# Reshaping a minibinder for an acyl-CoA thioesterase

The target is an acyl-CoA thioesterase from Acidobacteriota: MFVNRKRILIEFGDCDPADIVFFANYFRWFDDCTTALFLAAGLPVRNLFKSYGVMGIPIVDARARFITPSTHGDELEVESRITELRKSSFVITHRFFRKGELTLEGQETRVWAAAHPTESNRMKAVPLPREVIEKLSQNAKPAGRKASRRGARSHH

The starting design is a minibinder of 92 residues: ERRLLALDFRDLNKLIKAFLRRGVPVTVTLRLRSDSDDPDDPEYDLSFIEVSLESDDGREKFDVEFDDDGFVVAAKDDDGKEYFFDELPARR

Here is the predicted structure of the unmutated complex.
Amino acid sequence: MFVNRKRILIEFGDCDPADIVFFANYFRWFDDCTTALFLAAGLPVRNLFKSYGVMGIPIVDARARFITPSTHGDELEVESRITELRKSSFVITHRFFRKGELTLEGQETRVWAAAHPTESNRMKAVPLPREVIEKLSQNAKPAGRKASRRGARSHH
Amino acid sequence: ERRLLALDFRDLNKLIKAFLRRGVPVTVTLRLRSDSDDPDDPEYDLSFIEVSLESDDGREKFDVEFDDDGFVVAAKDDDGKEYFFDELPARR
């Protein structure tokens, strides 16, 4: 499955008083990176879940192995990929690099979730739609714009 | 209702920083409680978040439980010893 890359510039507001990233912001960045991965797969999230009658892709398990701290002004490059697709869930792995050195390894398990029919504080994982699985299973980013520019004219 | 010292993410952040200052990587896990034993029909309770922290050297592991008011009620190591958060190692 393809790797999506996203750059994050760490700002003062992301850090604690000791000028180290407040740990919870990494979990927010997991969500940003997964959203970007979905967009790159051809699944922009803005209306995606409503169109399938589900509440979204909530995290049910998230892990972060903190290796070295980061501070404001650091630029992180995040590599994100889906490492597992199941019937109703999937696993995304995130690798955070500062100047090419690994600073954090992240993993999140998300579910394709419907609201619980009777209890608002619960949710139910339901099967991923076939077309969603197909788009997330791609080994390369969709090449639509680049392919339309080049492939019809090249003939090489 | 039993009451323990309040913990927020700032206290957890202090623990993470203390491990990193000693050059020890640390893993934090956030997990929703699953109410179904059926792996084909999982349901999740949004009222509870389980949090664990484990150092890379395996010498310290903590599980954290939140009560109905959103306060941490306990942290436990592998031996089942309970800690109040003012007693946790690496707090600054």

The site has three main parts. A target strand running from Val60 to Phe66 pairs its backbone with the binder's first strand. Beside it, the binder's second helix covers an aromatic patch around target Phe22, Phe23 and Phe66, with the acidic Asp16 at its rim. Finally, the binder's second strand and flanking loops follow the target from Asn121 to Ala125.

All structures and effects on binding here are computed rather than measured, so they may be mistaken. In each trial, a script makes substitutions in the working design, the best binder so far.

## 1. What happens with tyrosines at 16 and 31 and isoleucine at 42?

The combination of p.Ile16Tyr, p.Arg31Tyr and p.Pro42Ile is disfavored by the calculation. Binder Tyr16 still lies against target Phe23 and Phe66, and adds contact with Ile20 and a hydrogen bond to the Val21 backbone. Binder Tyr31, however, only rests against target Asp61, where arginine forms a salt bridge. Binder Ile42 keeps the backbone hydrogen bond to target Ala125 but lacks proline's packing. These losses may outweigh the gains, and the starting design stays.

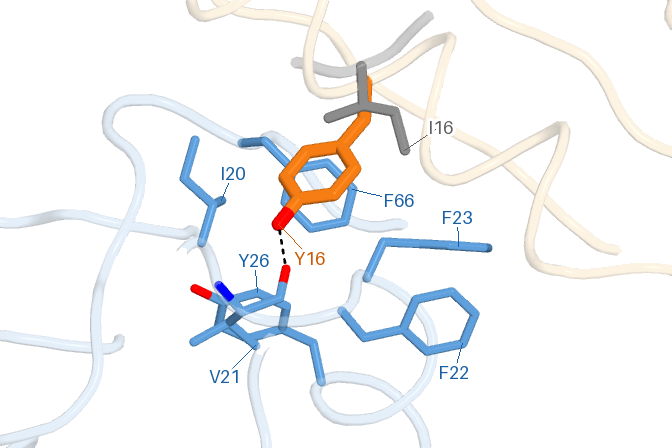
The p.Ile16Tyr substitution, with the old side chain gray, the new one orange, and target residues including Ile20, Val21, Phe23 and Phe66 blue. In every panel, a dashed line is a polar contact in that particular model; the description keeps to bonds found in a majority of the models.

## 2. How do leucine at 13 and aspartate at 30 fare?

Together, p.Asn13Leu and p.Leu30Asp are strongly disfavored. In the working design, Asn13 hydrogen-bonds to target Asp16 and the Phe23 backbone, while binder Leu30 sits against target Phe27. The variant cannot be placed reliably on the target, so its contacts are unknown. Both changes are plausible causes: a leucine side chain cannot form hydrogen bonds, and aspartate is costly to bury against an aromatic ring.

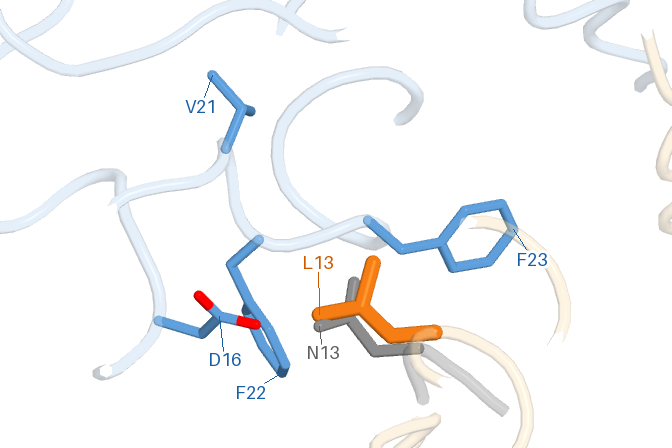
The p.Asn13Leu substitution beside target Asp16, Val21, Phe22 and Phe23.

## 3. What do leucine at 9 and methionine at 46 do?

With p.Phe9Leu and p.Leu46Met, the calculation disfavors the design. Binder Leu9 still meets target Phe22 and Phe23 but no longer reaches Ala24. Binder Leu46 lies along target Asn121, Arg122 and Met123 and shares a backbone hydrogen bond with Asn121, whereas methionine here only grazes Met123. The salt bridge from binder Arg31 to target Asp61 also disappears, so the cost may be spread across the interface.

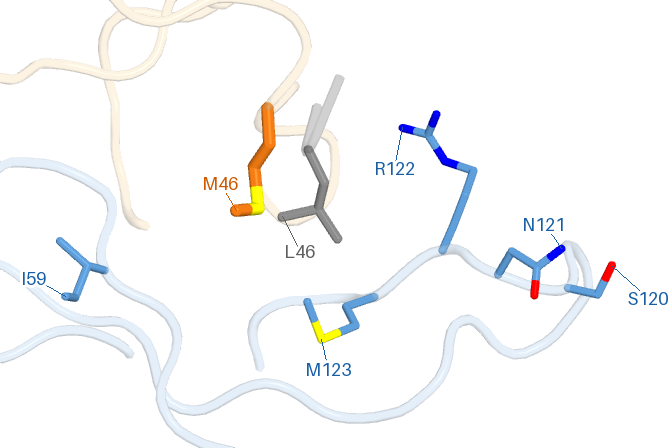
The p.Leu46Met substitution with target Ile59 and Ser120 through Met123.

## 4. What if methionine at 46 comes with smaller residues at 17 and 30?

The set p.Lys17Ala, p.Leu30Val and p.Leu46Met comes out disfavored. Trimming binder Lys17 removes its salt bridge to target Asp16 and most of its contact with target Ile20. Binder Val30 preserves the strand pairing and the contact with target Phe27, but binder Met46 again makes little contact, and binder Pro42 lets go of target Ala125. The lost charge pair and looser loops could each contribute.

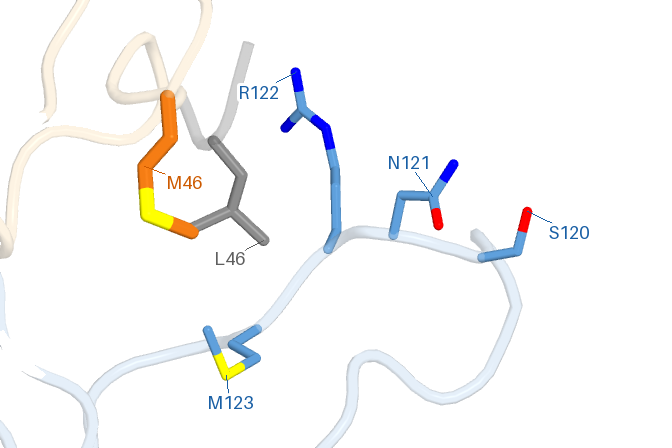
The p.Leu46Met substitution next to target Ser120, Asn121, Arg122 and Met123.

## 5. How do two amides and an isoleucine affect the design?

This trial makes p.Arg10Gln, p.Leu46Ile and p.Asp56Asn, and the result is disfavored. Binder Gln10 makes fuller contact with target Phe22 than arginine does. Binder Ile46 retains the backbone bond to target Asn121 but loses contact with Arg122. At binder position 56, a salt bridge to target Arg65 becomes a hydrogen bond, probably a poorer match for that positive charge.

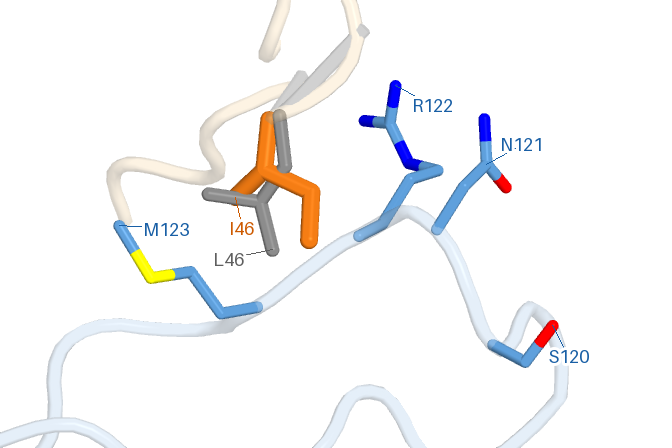
The p.Leu46Ile substitution alongside target Ser120 through Met123.

## 6. What does an extra carbon at 13 and 28 change?

The pair p.Asn13Gln and p.Val28Ile is favored by the calculation, and both enter the working design. Binder Gln13 keeps the hydrogen bonds to target Asp16 and the Phe23 backbone, and also reaches the Val21 backbone. Binder Ile28 maintains pairing with target Ala64 and packing against Phe66, while adding Phe27. Each side chain seems to gain reach without changing its chemistry, though the trial cannot separate their contributions.

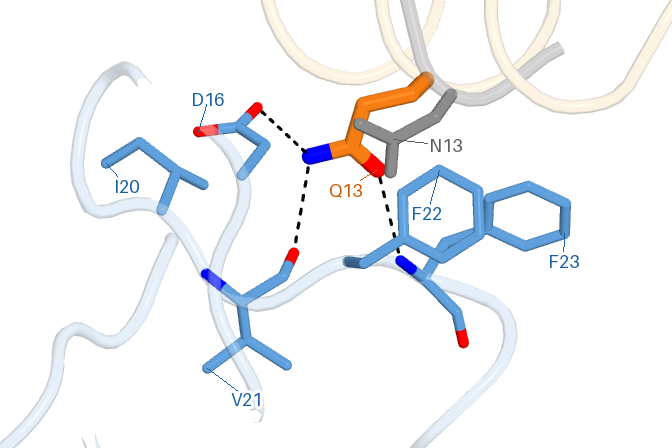
The p.Asn13Gln substitution among target Asp16 and Ile20 through Phe23.

## 7. What follows from moving a glutamate and replacing a proline?

Combining p.Pro25Leu, p.Thr29Glu and p.Glu43Ile gives a disfavored design. Binder Glu29 gains a salt bridge to target Arg63 but also approaches the like-charged Asp61, which may offset the benefit. Binder Ile43 stays in contact with the target, yet gives up glutamate's salt bridge to target Arg122 and hydrogen bond to His116. Binder Leu25 touches target Ile67 but, unlike proline, misses Arg65.

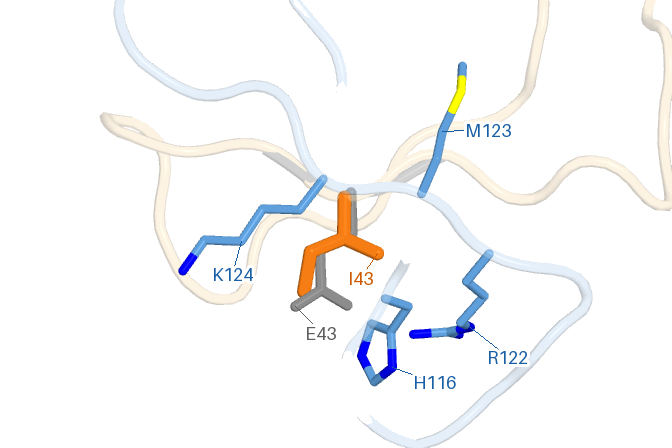
The p.Glu43Ile substitution near target His116, Arg122, Met123 and Lys124.

## 8. How do leucine at 16, glycine at 42 and alanine at 86 fare?

When p.Ile16Leu, p.Pro42Gly and p.Asp86Ala are made together, the calculation favors them, and all three carry forward. The direct contacts do not explain why. Binder Leu16 keeps target Phe66 but loses Phe23, binder Gly42 retains only the backbone bond to target Ala125, and binder position 86 has no lasting contact before or after.

Nearby adjustments may matter: binder Lys17 gains a salt bridge to target Asp19, and binder Ile28 now reaches target Phe23. Against that, binder Asp35 and Asp41 lose their salt bridges to target Arg122 and Lys124.

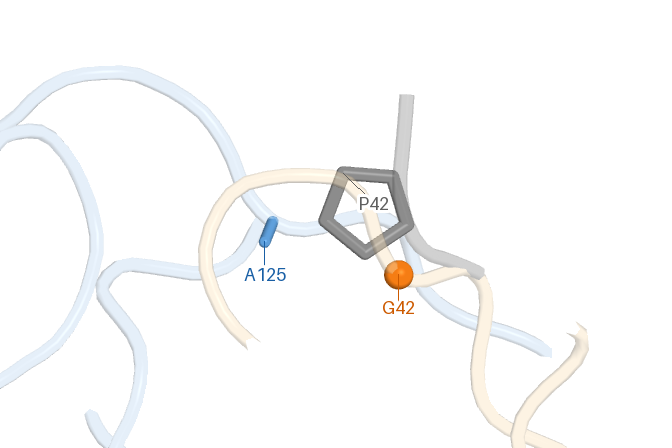
The p.Pro42Gly substitution beside target Ala125.

## 9. What about methionine at 27, leucine at 42 and glutamine at 46?

The variant carrying p.Thr27Met, p.Gly42Leu and p.Leu46Gln is strongly disfavored. Locally, packing grows: binder Met27 settles on target Arg63 through Arg65, and binder Leu42 on target Ala125. Binder Gln46 keeps leucine's contacts, although a polar amide may suit target Met123 less well. Elsewhere, binder Asp38 loses a salt bridge to target Arg86. None of this clearly accounts for so large a drop.

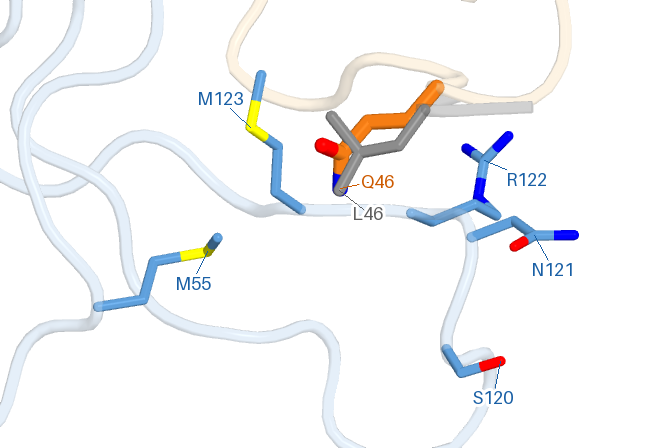
The p.Leu46Gln substitution with target Met55 and Ser120 through Met123.

## 10. What if positions 31 and 40 turn neutral alongside methionine at 46?

Taken together, p.Arg31Gln, p.Asp40Met and p.Leu46Met are disfavored. In the working design, Asp40 forms a salt bridge with target Arg86 and hydrogen bonds with Ser88 and Ser89. Methionine keeps only a contact with target Lys87. Binder Gln31 trades the salt bridge to target Asp61 for a hydrogen bond. This time binder Met46 packs well and keeps its backbone bond, so the lost polar interactions are the likelier explanation.

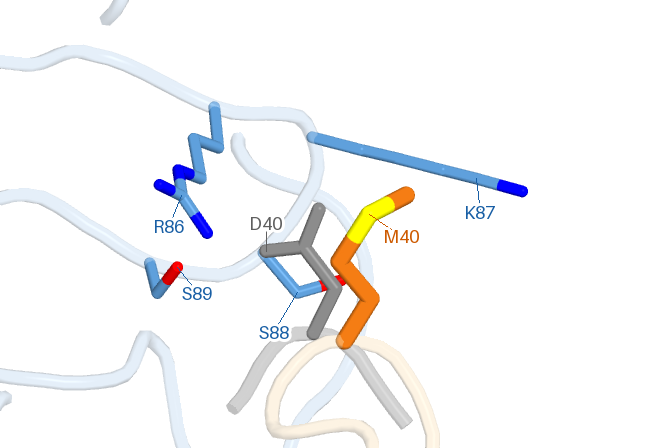
The p.Asp40Met substitution against target Arg86, Lys87, Ser88 and Ser89.

## 11. How does the aromatic patch respond to tyrosine, alanine and arginine?

Given p.Phe9Tyr, p.Leu20Ala and p.Ile28Arg, the calculation strongly disfavors the result. No dependable model of the complex emerges, leaving only the old contacts as clues. Binder Phe9 rests on target Phe23, binder Leu20 on target Phe66, Ile67 and Pro69, and binder Ile28 among target Phe23, Phe27 and Phe66. Alanine would probably leave a gap in this hydrophobic cluster, while arginine would push a charge into it.

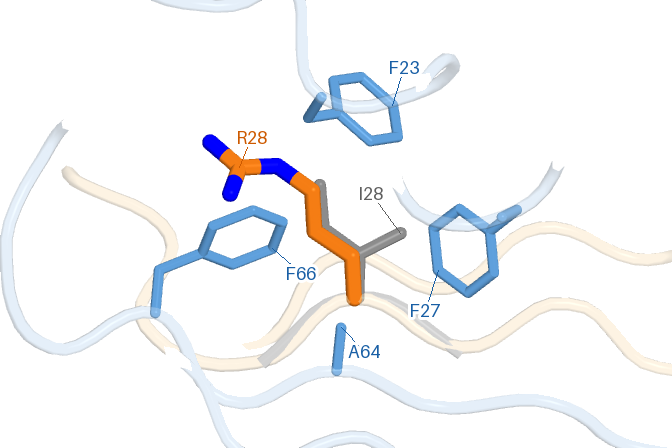
The p.Ile28Arg substitution with target Phe23, Phe27, Ala64 and Phe66.

## 12. What comes of isoleucine at 13 and changes to the second strand?

The substitutions p.Gln13Ile, p.Tyr44Trp and p.Asp45Asn are disfavored by a wide margin. Binder Trp44 adds contact with target Ala125, and binder Asn45 hydrogen-bonds to target Asn121. Binder Ile13, though, offers only packing against target Phe22 and Phe23 in place of glutamine's hydrogen bonds, and binder Lys17 loses target Asp19. Leaving those polar target groups without their partners is a plausible cost.

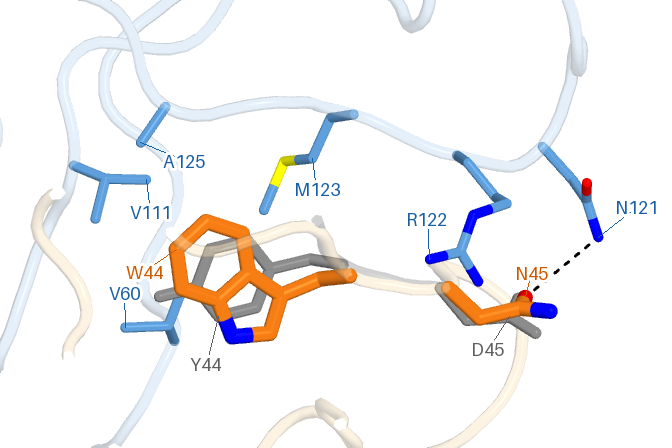
The p.Tyr44Trp and p.Asp45Asn substitutions near target Val60, Val111, Asn121, Met123 and Ala125.

## 13. What happens when two leucines become aromatic?

Introducing p.Leu12Tyr and p.Leu32Phe leaves the design disfavored. Binder Tyr12 meets target Phe23 just as leucine does. Binder Phe32 keeps its backbone bond and packing with target Val60, and adds Ile59. The contacts offer no clear reason for the outcome, a reminder that touching more of the target need not improve predicted binding.

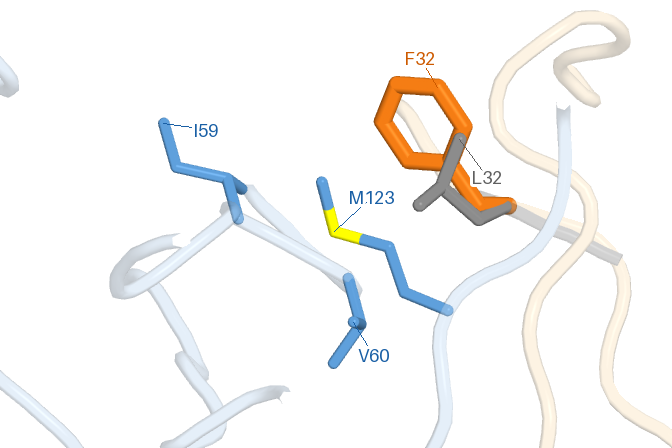
The p.Leu32Phe substitution beside target Ile59, Val60 and Met123.

## 14. How do lysine at 13, tryptophan at 20 and valine at 30 compare?

As a group, p.Gln13Lys, p.Leu20Trp and p.Leu30Val are heavily disfavored. Binder Lys13 might seem a natural partner for target Asp16, but it forms no salt bridge and loses glutamine's hydrogen bonds. Binder Trp20 exchanges target Ile67 for target Ile20, while binder Lys17 loses target Asp19 and Ile20. Binder Val30 keeps leucine's contacts, which suggests that the trouble lies mainly along the helix.

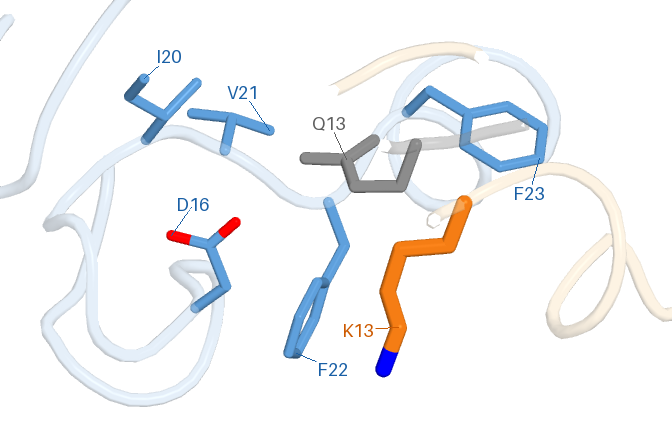
The p.Gln13Lys substitution among target Asp16 and Ile20 through Phe23.

## 15. What do smaller side chains at 9, 43 and 44 do?

With p.Phe9Val, p.Glu43Ala and p.Tyr44Met in place, the design is strongly disfavored by the calculation. Binder Ala43 cannot form the salt bridge to target Arg122 and merely brushes that region. Binder Val9 still touches target Phe23, and binder Met44 still meets target Val60, Val111 and Met123. The missing charge may be compounded by a poorer fit without the aromatic rings.

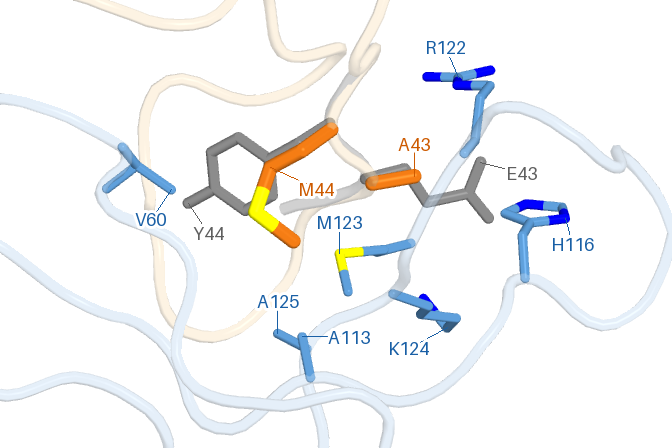
The p.Tyr44Met and p.Glu43Ala substitutions near target Val60, His116 and Arg122 through Ala125.

## The resulting design

The best design carries p.Asn13Gln and p.Val28Ile from trial 6, plus p.Ile16Leu, p.Pro42Gly and p.Asp86Ala from trial 8. The calculation strongly favors it over the start and models its interface with confidence.

Its sequence is: ERRLLALDFRDLQKLLKAFLRRGVPVTITLRLRSDSDDPDDGEYDLSFIEVSLESDDGREKFDVEFDDDGFVVAAKDDDGKEYFFAELPARR

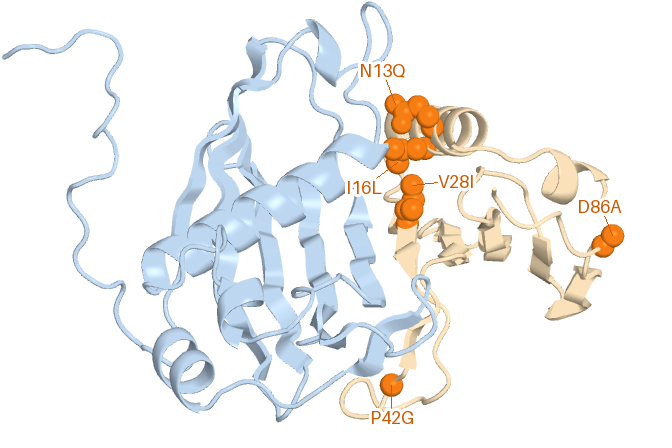
The whole final complex, with the target pale blue, the binder pale orange, and side chains that differ from the start as orange spheres.

## What this target wants from a binder

The predictions favor backbone pairing along two stretches: binder positions 26, 28, 30 and 32 with the target's Val60 to Phe66 strand, and binder positions 42, 44 and 46 with target Ala125, Met123 and Asn121.

They also favor hydrophobic cover. Binder Phe9, Leu12, Leu16, Leu20, Ile28 and Leu30 shield target Phe23, Phe27 and Phe66, while binder Leu32, Tyr44 and Leu46 cover target Val60, Val111 and Met123.

At the rim, the preference is for matched polar groups. Binder Gln13 supplies an amide to target Asp16 and the nearby backbone. Positive binder residues face acids: Lys17 meets target Asp16 and Asp19, and Arg31 meets target Asp61. Binder Asp40, Glu43 and Asp56 pair with target Arg86, Arg122 and Arg65, respectively.

The predictions weigh against charges at binder positions 28 and 30, hydrophobic residues or lysine at 13, alanine or tryptophan at 20, and removal of the rim's charges. Every variant that replaces binder Phe9, Tyr44 or Leu46, or adds an aromatic ring, is also disfavored. Because the substitutions come in groups, these preferences are inferred from patterns, but they point toward moderate side chains that match the local chemistry rather than extra bulk.